The target is a desulfoferrodoxin ferrous iron-binding domain-containing protein from Thermodesulfobacteriota.

Target sequence: MPRNERIQTNRRDFLKISVRGIFLTTVLQLGLPFPAAANAPKEILLTYDAAAKTLTVQITHSSSSPTFHYIEKVEIKKGGKTISTTDYKSQPDQATFSYVYPIEAAPGDVLEVKASCSILGSRTEKLTVNQ

Starting nanobody, numbered sequentially along the chain: QVQLVESVGGLVQPGDSLRLSCAASGPHFNAYMMAWFRQVPGKEREFVSHILWNGNTKYADSVEGRFTISRDSAKRTVYLQMNTLAPEDTAAYYCAASQVWTSRSYLPDYYDSWGQGTLVTVSS

Computed backbone of the complex, before any changes:
């Protein structure tokens, strides 16, 4: 009975993806092992280019329906402080894609990237900037 | 949004070389993947080459070994050096840009910004 408690955020038009409804019901009824992390990105690879001052975030996240099941948010922290948050409404590919962000960082800075799925799950990776 | 303007193309003979340039305006040039596409009348726009923000390049099989893509961040410009031109290279050439790379970034739909195109004619 999914009323309003899920519909209050921008993800509210995630209503009634029938596959998702079936998935959720099936997991509850059959005890299928679909933990919260099942929709997290499989991999995040980070590369910093100091000359270009860019951070490349390569994400592997499988989806047959990139407009309903996608990476909805990428958050970037430097030294524990959030410096970039980008929201998305789809993903550009069914499996692997890269976003490039203009980011200022110096050797020794720790960049932390969290990518969050539109359904459930997230992954965080860190990169310490080299020379 | 980045705005893209190609150099003037030209009419050349088989075996000649021609260099195209594409000037980009707008913020964050270094965060863009840059590409060249071409279109022959009656056909779909086809991939020629791209260069990633990190300098990695990819070429269509039909131009590999003859064409070279490069970029100059100080001038905010991407280049296509076209060597050993043949009549089959006759097309409108388009510069394109995106902040997203995928394994399908040889398709036009993955590019958000486009130049107006410039005609290259290789006489037969």
């Amino acid at each position: 009975m999914p009323r309003n408690e899920r519909i209050q955020t921008n993800r509210r038009d995630f209503l009634k993806i029938s596959v998702r409804g079936i998935f959720l019901t099936t997991v509850l009824q059959l005890g299928l092992p679909f933990p919260a992390a099942a929709n997290a990105p499989k991999e995040i690879l980070l590369t910093y280019d100091a000359a270009a001052k860019t951070l490349t975030v390569q994400i592997t996240h499988s989806s047959s329906s990139p407009t309903f099941h996608y990476i909805e948010k990428v958050e970037i922290k430097k030294g524990g402080k959030t410096i970039s948050t980008t929201d998305y409404k789809s993903q550009p590919d069914q499996a692997t894609f890269s976003y490039v962000y203009p980011i200022e960082a110096a050797p020794g800075d720790v960049l932390e990237v969290k990518a969050s799925c539109s359904i459930l799950g997230s992954r965080t990776e860190k990169l310490t900037v080299n020379q | 949004q980045v705005q893209l303007v190609e150099s003037v193309g030209g009419l050349v003979q088989p075996g000649d070389s021609l260099r195209l340039s594409c000037a980009a305006s707008g913020p964050h040039f270094n965060a863009y993947m840059m590409a060249w596409f071409r279109q022959v009348p009656g056909k779909e726009r086809e991939f020629v080459s791209h260069i990633l923000w990190n300098g990695n390049t990819k070429y269509a099989d039909s131009v590999e070994g003859r064409f070279t893509i490069s970029r100059d961040s100080a001038k905010r410009t991407v280049y296509l050096q076209m060597n050993t031109l043949a009549p089959e290279d006759t097309a409108a050439y388009y510069c394109a840009a995106s902040q997203v790379w995928t394994s399908r970034s040889y398709l036009p739909d993955y590019y958000d910004s486009w130049g107006q195109g410039t005609l290259v004619t290789v006489s037969s």

Nothing here has been measured: every structure and every outcome is a computed prediction.

## Step 1: N30L

What does N30L do in the binder's CDR1? It gives a predicted loss, so the starting design remains the reference, the best design so far. N30 rests against target A52, and with leucine the nanobody can no longer be placed reliably. This spot beside a target loop may suit a small polar side chain better than a greasy one.

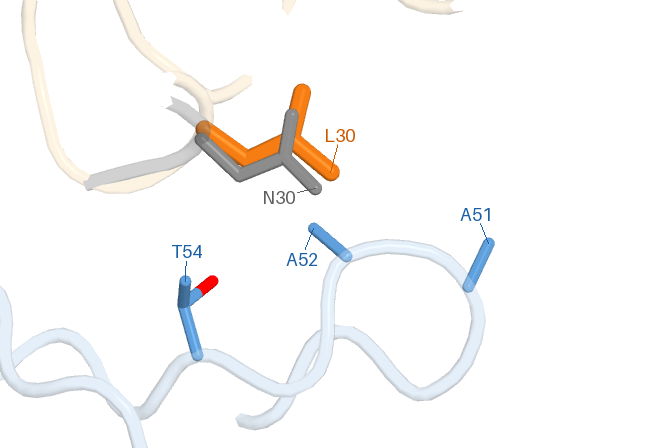
N30L near target A51, A52 and T54, with the old side chain in gray, the new one in orange and target residues in blue. Only one of the repeated predictions is pictured each time, with dashes for its possible hydrogen bonds; the text follows the consensus of the predictions, so the two can differ.

## Step 2: T102D/S103P/Y110W

How does CDR3 take T102D/S103P/Y110W? The result is a predicted loss, and the trio is dropped. In the reference, T102 sits against target P92, D93 and F97, S103 grazes D93, and Y110 lies on P92 and hydrogen-bonds to its backbone. The variant has no dependable binding mode. An aspartate beside target D93 could be repelled, but this step cannot single out one change.

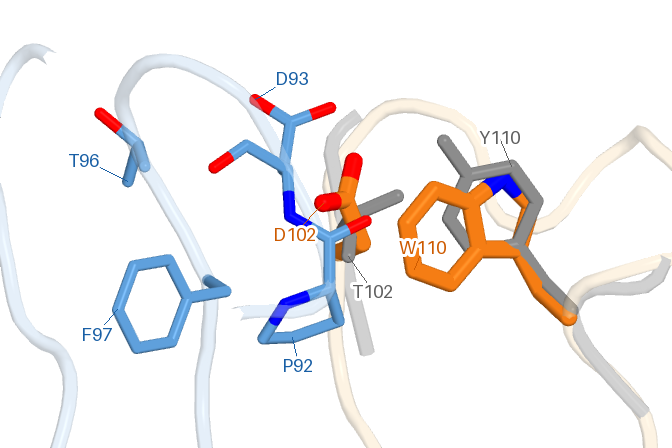
T102D and Y110W laid onto the reference pose, with target P92, D93, T96 and F97.

## Step 3: W101N

What follows from W101N in CDR3? A predicted loss leaves the reference as it is. W101 makes a backbone-to-backbone hydrogen bond with S98 in a target strand. Asparagine has the same backbone atoms, yet the modelled complex becomes uncertain, suggesting that the large ring helps hold this stretch of loop in place.

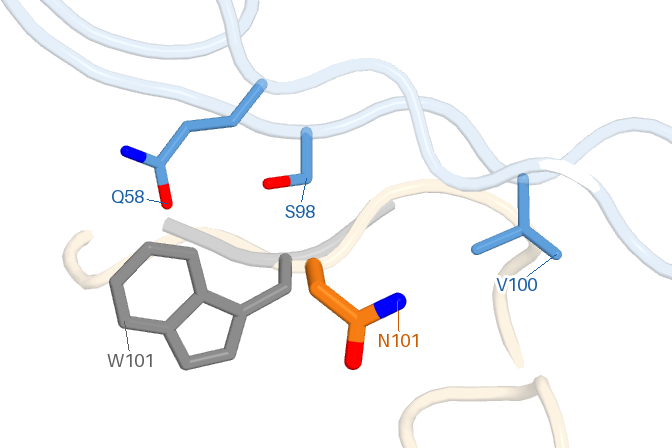
W101N beside target Q58, S98 and V100.

## Step 4: W53Y/N54R/R104L

Where does W53Y/N54R/R104L lead? It ends in a predicted loss and is set aside. In CDR2, W53 hydrogen-bonds to target T56 and covers T56 and V100, while binder N54 has no consistent partner. In CDR3, R104 forms a salt bridge with target D93. The variant finds no convincing placement. A smaller ring at 53 or the missing charge at 104 could contribute, as could the added arginine.

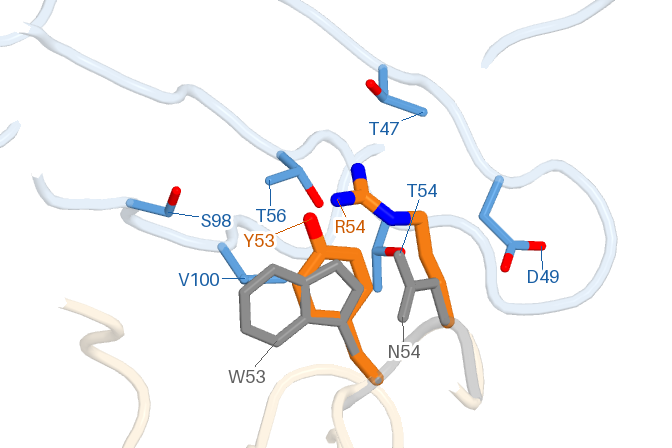
W53Y and N54R overlaid on the reference pose, with target T47, D49, T54, T56, S98 and V100.

## Step 5: Q99L

Does Q99L, near the start of CDR3, make a difference? Yes, it brings a predicted loss, so glutamine stays. The backbone of Q99 hydrogen-bonds to that of target V100, whereas the leucine variant cannot be docked with confidence. That bond does not use the side chain, so it leaves the result unexplained. The position may prefer a polar tip.

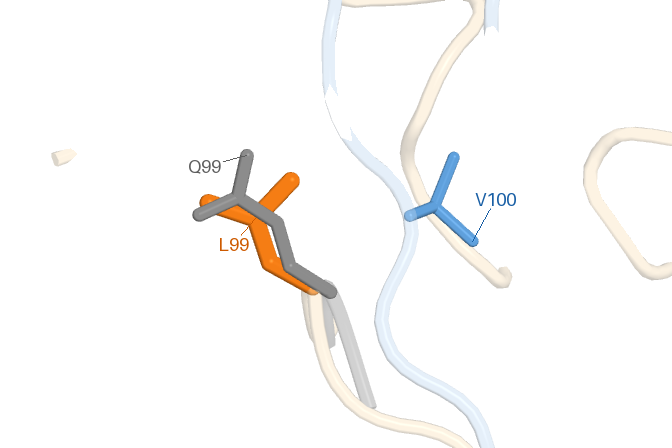
Q99L laid onto the reference pose beside target V100.

## Step 6: A31F/Q99L/T102I

What about the same leucine within A31F/Q99L/T102I? This is also a predicted loss, and nothing is kept. A31 in CDR1 only brushes target T54, V100 and P102, while Q99 pairs with the target strand and T102 rests on target P92, D93 and F97. No reliable arrangement emerges afterwards. Since Q99L is unfavorable alone, little can be learned about its two companions.

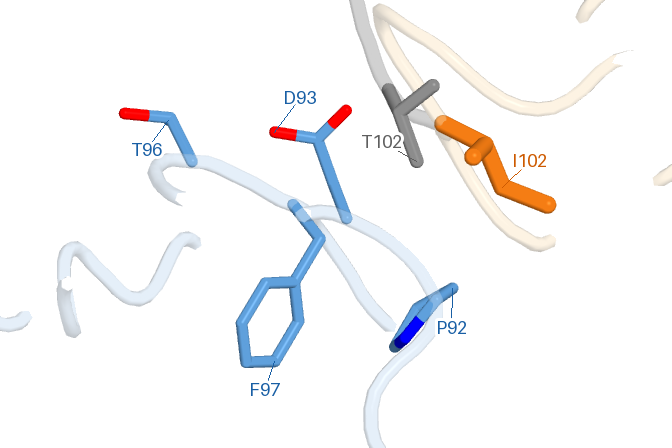
T102I among target P92, D93, T96 and F97.

## Step 7: S103P

How does S103P fare by itself? It delivers a predicted gain and becomes the reference. S103 in CDR3 grazes target D93, and proline lightly touches both D93 and T96. So little added contact suggests another cause: proline restricts the backbone and may hold the loop in a suitable shape. The loss in step 2 therefore probably involves T102D, Y110W or both.

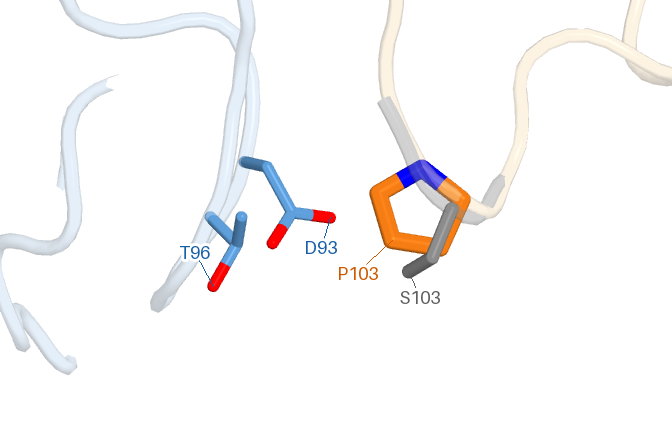
S103P next to target D93 and T96.

## Step 8: W53L

What happens with W53L in CDR2? The predicted loss is large, and tryptophan is retained. W53 spreads over target T56 and V100 and hydrogen-bonds to T56, but with leucine the binder's position is unresolved. Leucine offers neither a broad flat face nor a side-chain hydrogen-bond donor, so hydrophobicity alone seems insufficient on these strands.

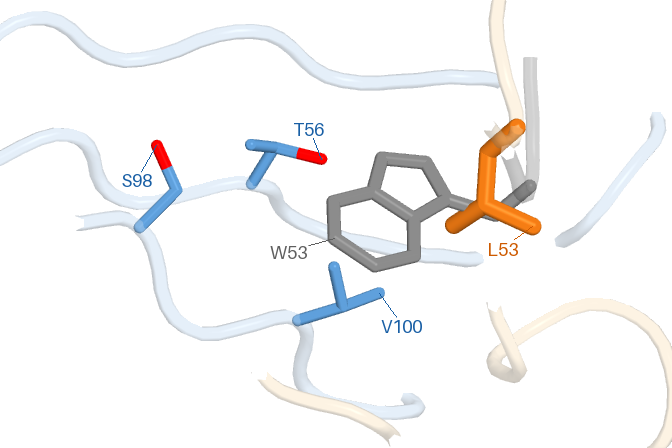
W53L facing target T56, S98 and V100.

## Step 9: M33S

Does M33S in CDR1 shift the prediction? It leaves things essentially unchanged, and the reference keeps methionine. Neither side chain makes lasting contact with the target, which fits the lack of an effect.

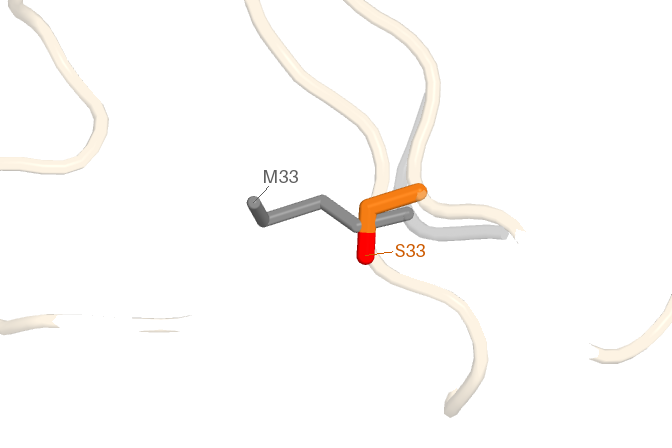
M33S, with no target residue close enough to be drawn.

## Step 10: H28W/W101N/T102Q

What comes of H28W/W101N/T102Q? A large predicted loss rules the set out. In the reference, H28 in CDR1 leans on target P102, W101 both lies against target S98 and bonds to its backbone, and T102 nestles against target P92 and D93. The variant settles into no trustworthy orientation. W101N is a likely contributor given step 3, though the bulkier residues at 28 and 102 may add to the cost.

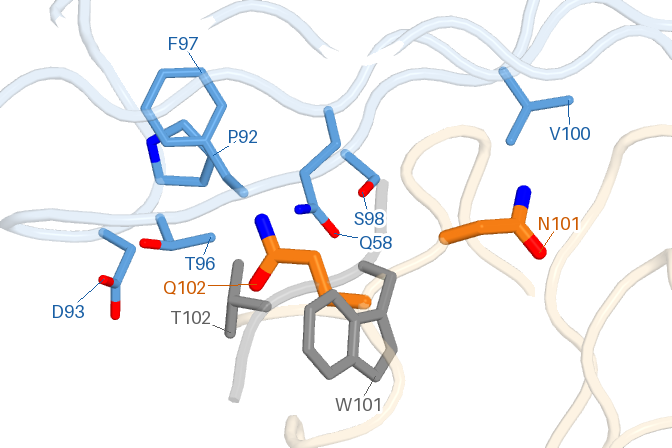
T102Q and W101N overlaid on the reference pose, with target Q58, P92, D93, T96, F97, S98 and V100.

## Step 11: P103N

How does P103N compare with the reference? It shows a predicted loss, so proline stays. Asparagine still skims target D93 but gives up the light touch on T96. Both serine and asparagine trail proline here, supporting the idea that CDR3 benefits from stiffness at this point.

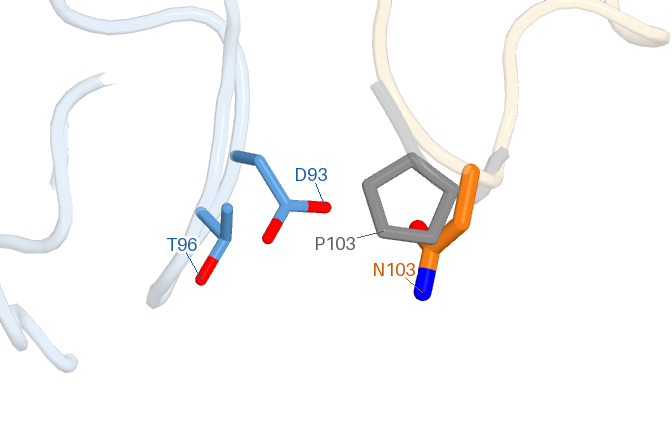
P103N next to target D93 and T96.

## Step 12: M33I/Q99R/Y110K

What is the effect of M33I/Q99R/Y110K? Together they produce a predicted gain, and all three enter the reference. I33, like methionine, has no regular target contact. R99 preserves the backbone bond with target V100, and K110 keeps a hydrogen bond to the backbone of target P92 while losing tyrosine's packing there.

With no new contact, the interface does not explain the gain. Extra positive charge in CDR3 might complement target D93, but no salt bridge from either new residue appears, and no single change can take the credit.

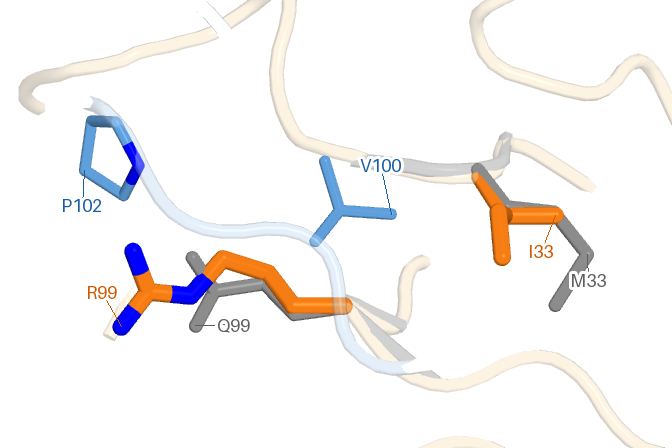
Q99R and M33I, with target V100 and P102.

## Step 13: I33S

And what does I33S do in this background? It yields a predicted gain and is carried forward. Neither residue engages the target steadily, so the cause is probably within the nanobody. Serine roughly ties with methionine in step 9 but beats isoleucine here. Perhaps the branched isoleucine fits poorly, or perhaps serine sits better with the altered CDR3.

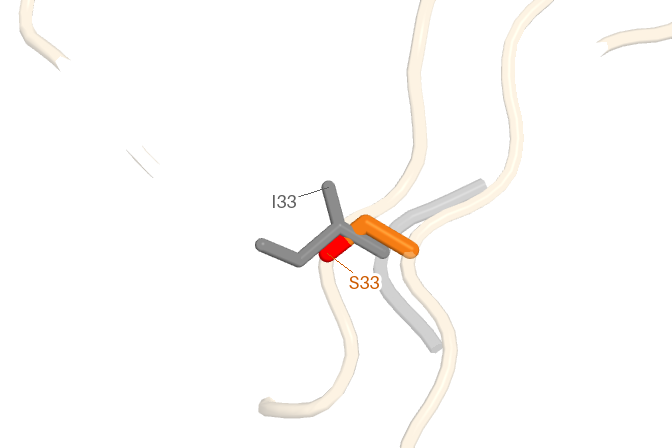
I33S, with no target residue near enough to show.

## Step 14: W101S/T102I/K110I

How does CDR3 respond to W101S/T102I/K110I? It suffers a large predicted loss, and the reference stands. Beforehand, W101 holds target S98, T102 meets target P92 and D93, and K110 bonds to the P92 backbone. Afterwards, no credible complex is predicted. The changes remove a large ring and two polar groups, plausibly weakening the modelled hold on strand and loop at once, though their shares cannot be separated.

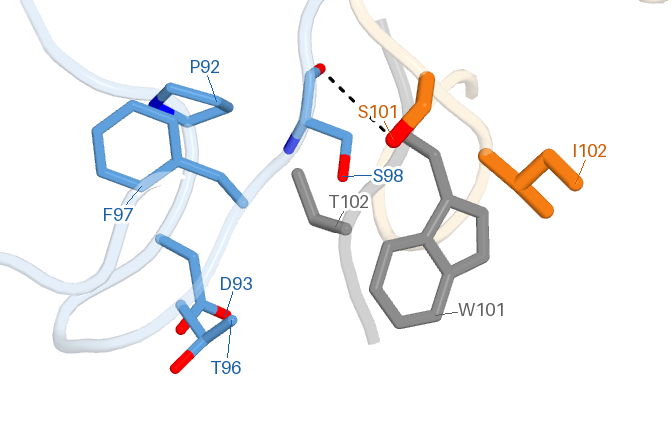
W101S and T102I, with target P92, D93, T96, F97 and S98.

## Step 15: W101Y

What if W101Y swaps one aromatic ring for another? The answer is a predicted loss, so tryptophan remains. Tyrosine maintains the backbone bond with target S98 but no longer packs against that residue. Unlike asparagine in step 3, it leaves a defined complex, although in a different background. Tryptophan's larger surface seems to supply something that backbone pairing alone does not.

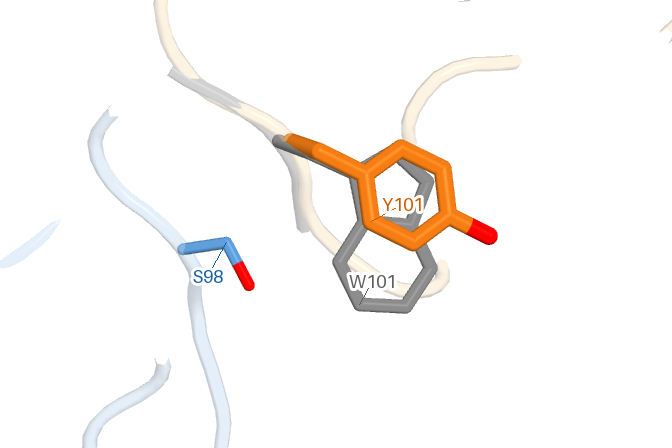
W101Y beside target S98.

## What this target wants

The best design is the reference from step 13. It carries M33S/Q99R/S103P/Y110K, shows a large predicted gain over the start, and has a confidently modelled interface.

Final sequence: QVQLVESVGGLVQPGDSLRLSCAASGPHFNAYSMAWFRQVPGKEREFVSHILWNGNTKYADSVEGRFTISRDSAKRTVYLQMNTLAPEDTAAYYCAASRVWTPRSYLPDKYDSWGQGTLVTVSS

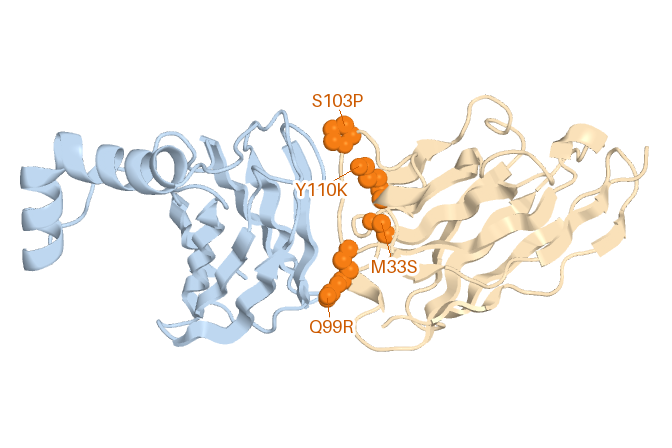
The whole final complex, with the target in pale blue, the binder in pale orange and side chains that differ from the start as orange spheres.

The predictions favor a CDR3 that pairs with a target strand, the backbones of binder R99 and W101 bonding to target V100 and S98. They also favor two tryptophans, W101 against target S98 and W53 across target T56 and V100. Around this core, binder V100 rests on target P92 and Y99, binder T102 on target P92 and D93, and binder H28 and N30 on target P102 and A52, respectively.

Proline is the preferred residue of those tried at binder position 103. Long, positively charged side chains suit 99 and 110, the latter bonding to the backbone of target P92, though their support comes only from a combined change. At 33, away from the target, serine is favored over isoleucine.

The predictions argue against shrinking either tryptophan or placing leucine at binder position 30 or 99. Keeping the small, polar T102 also looks prudent, since every variant replacing it shows a predicted loss, although none changes it alone.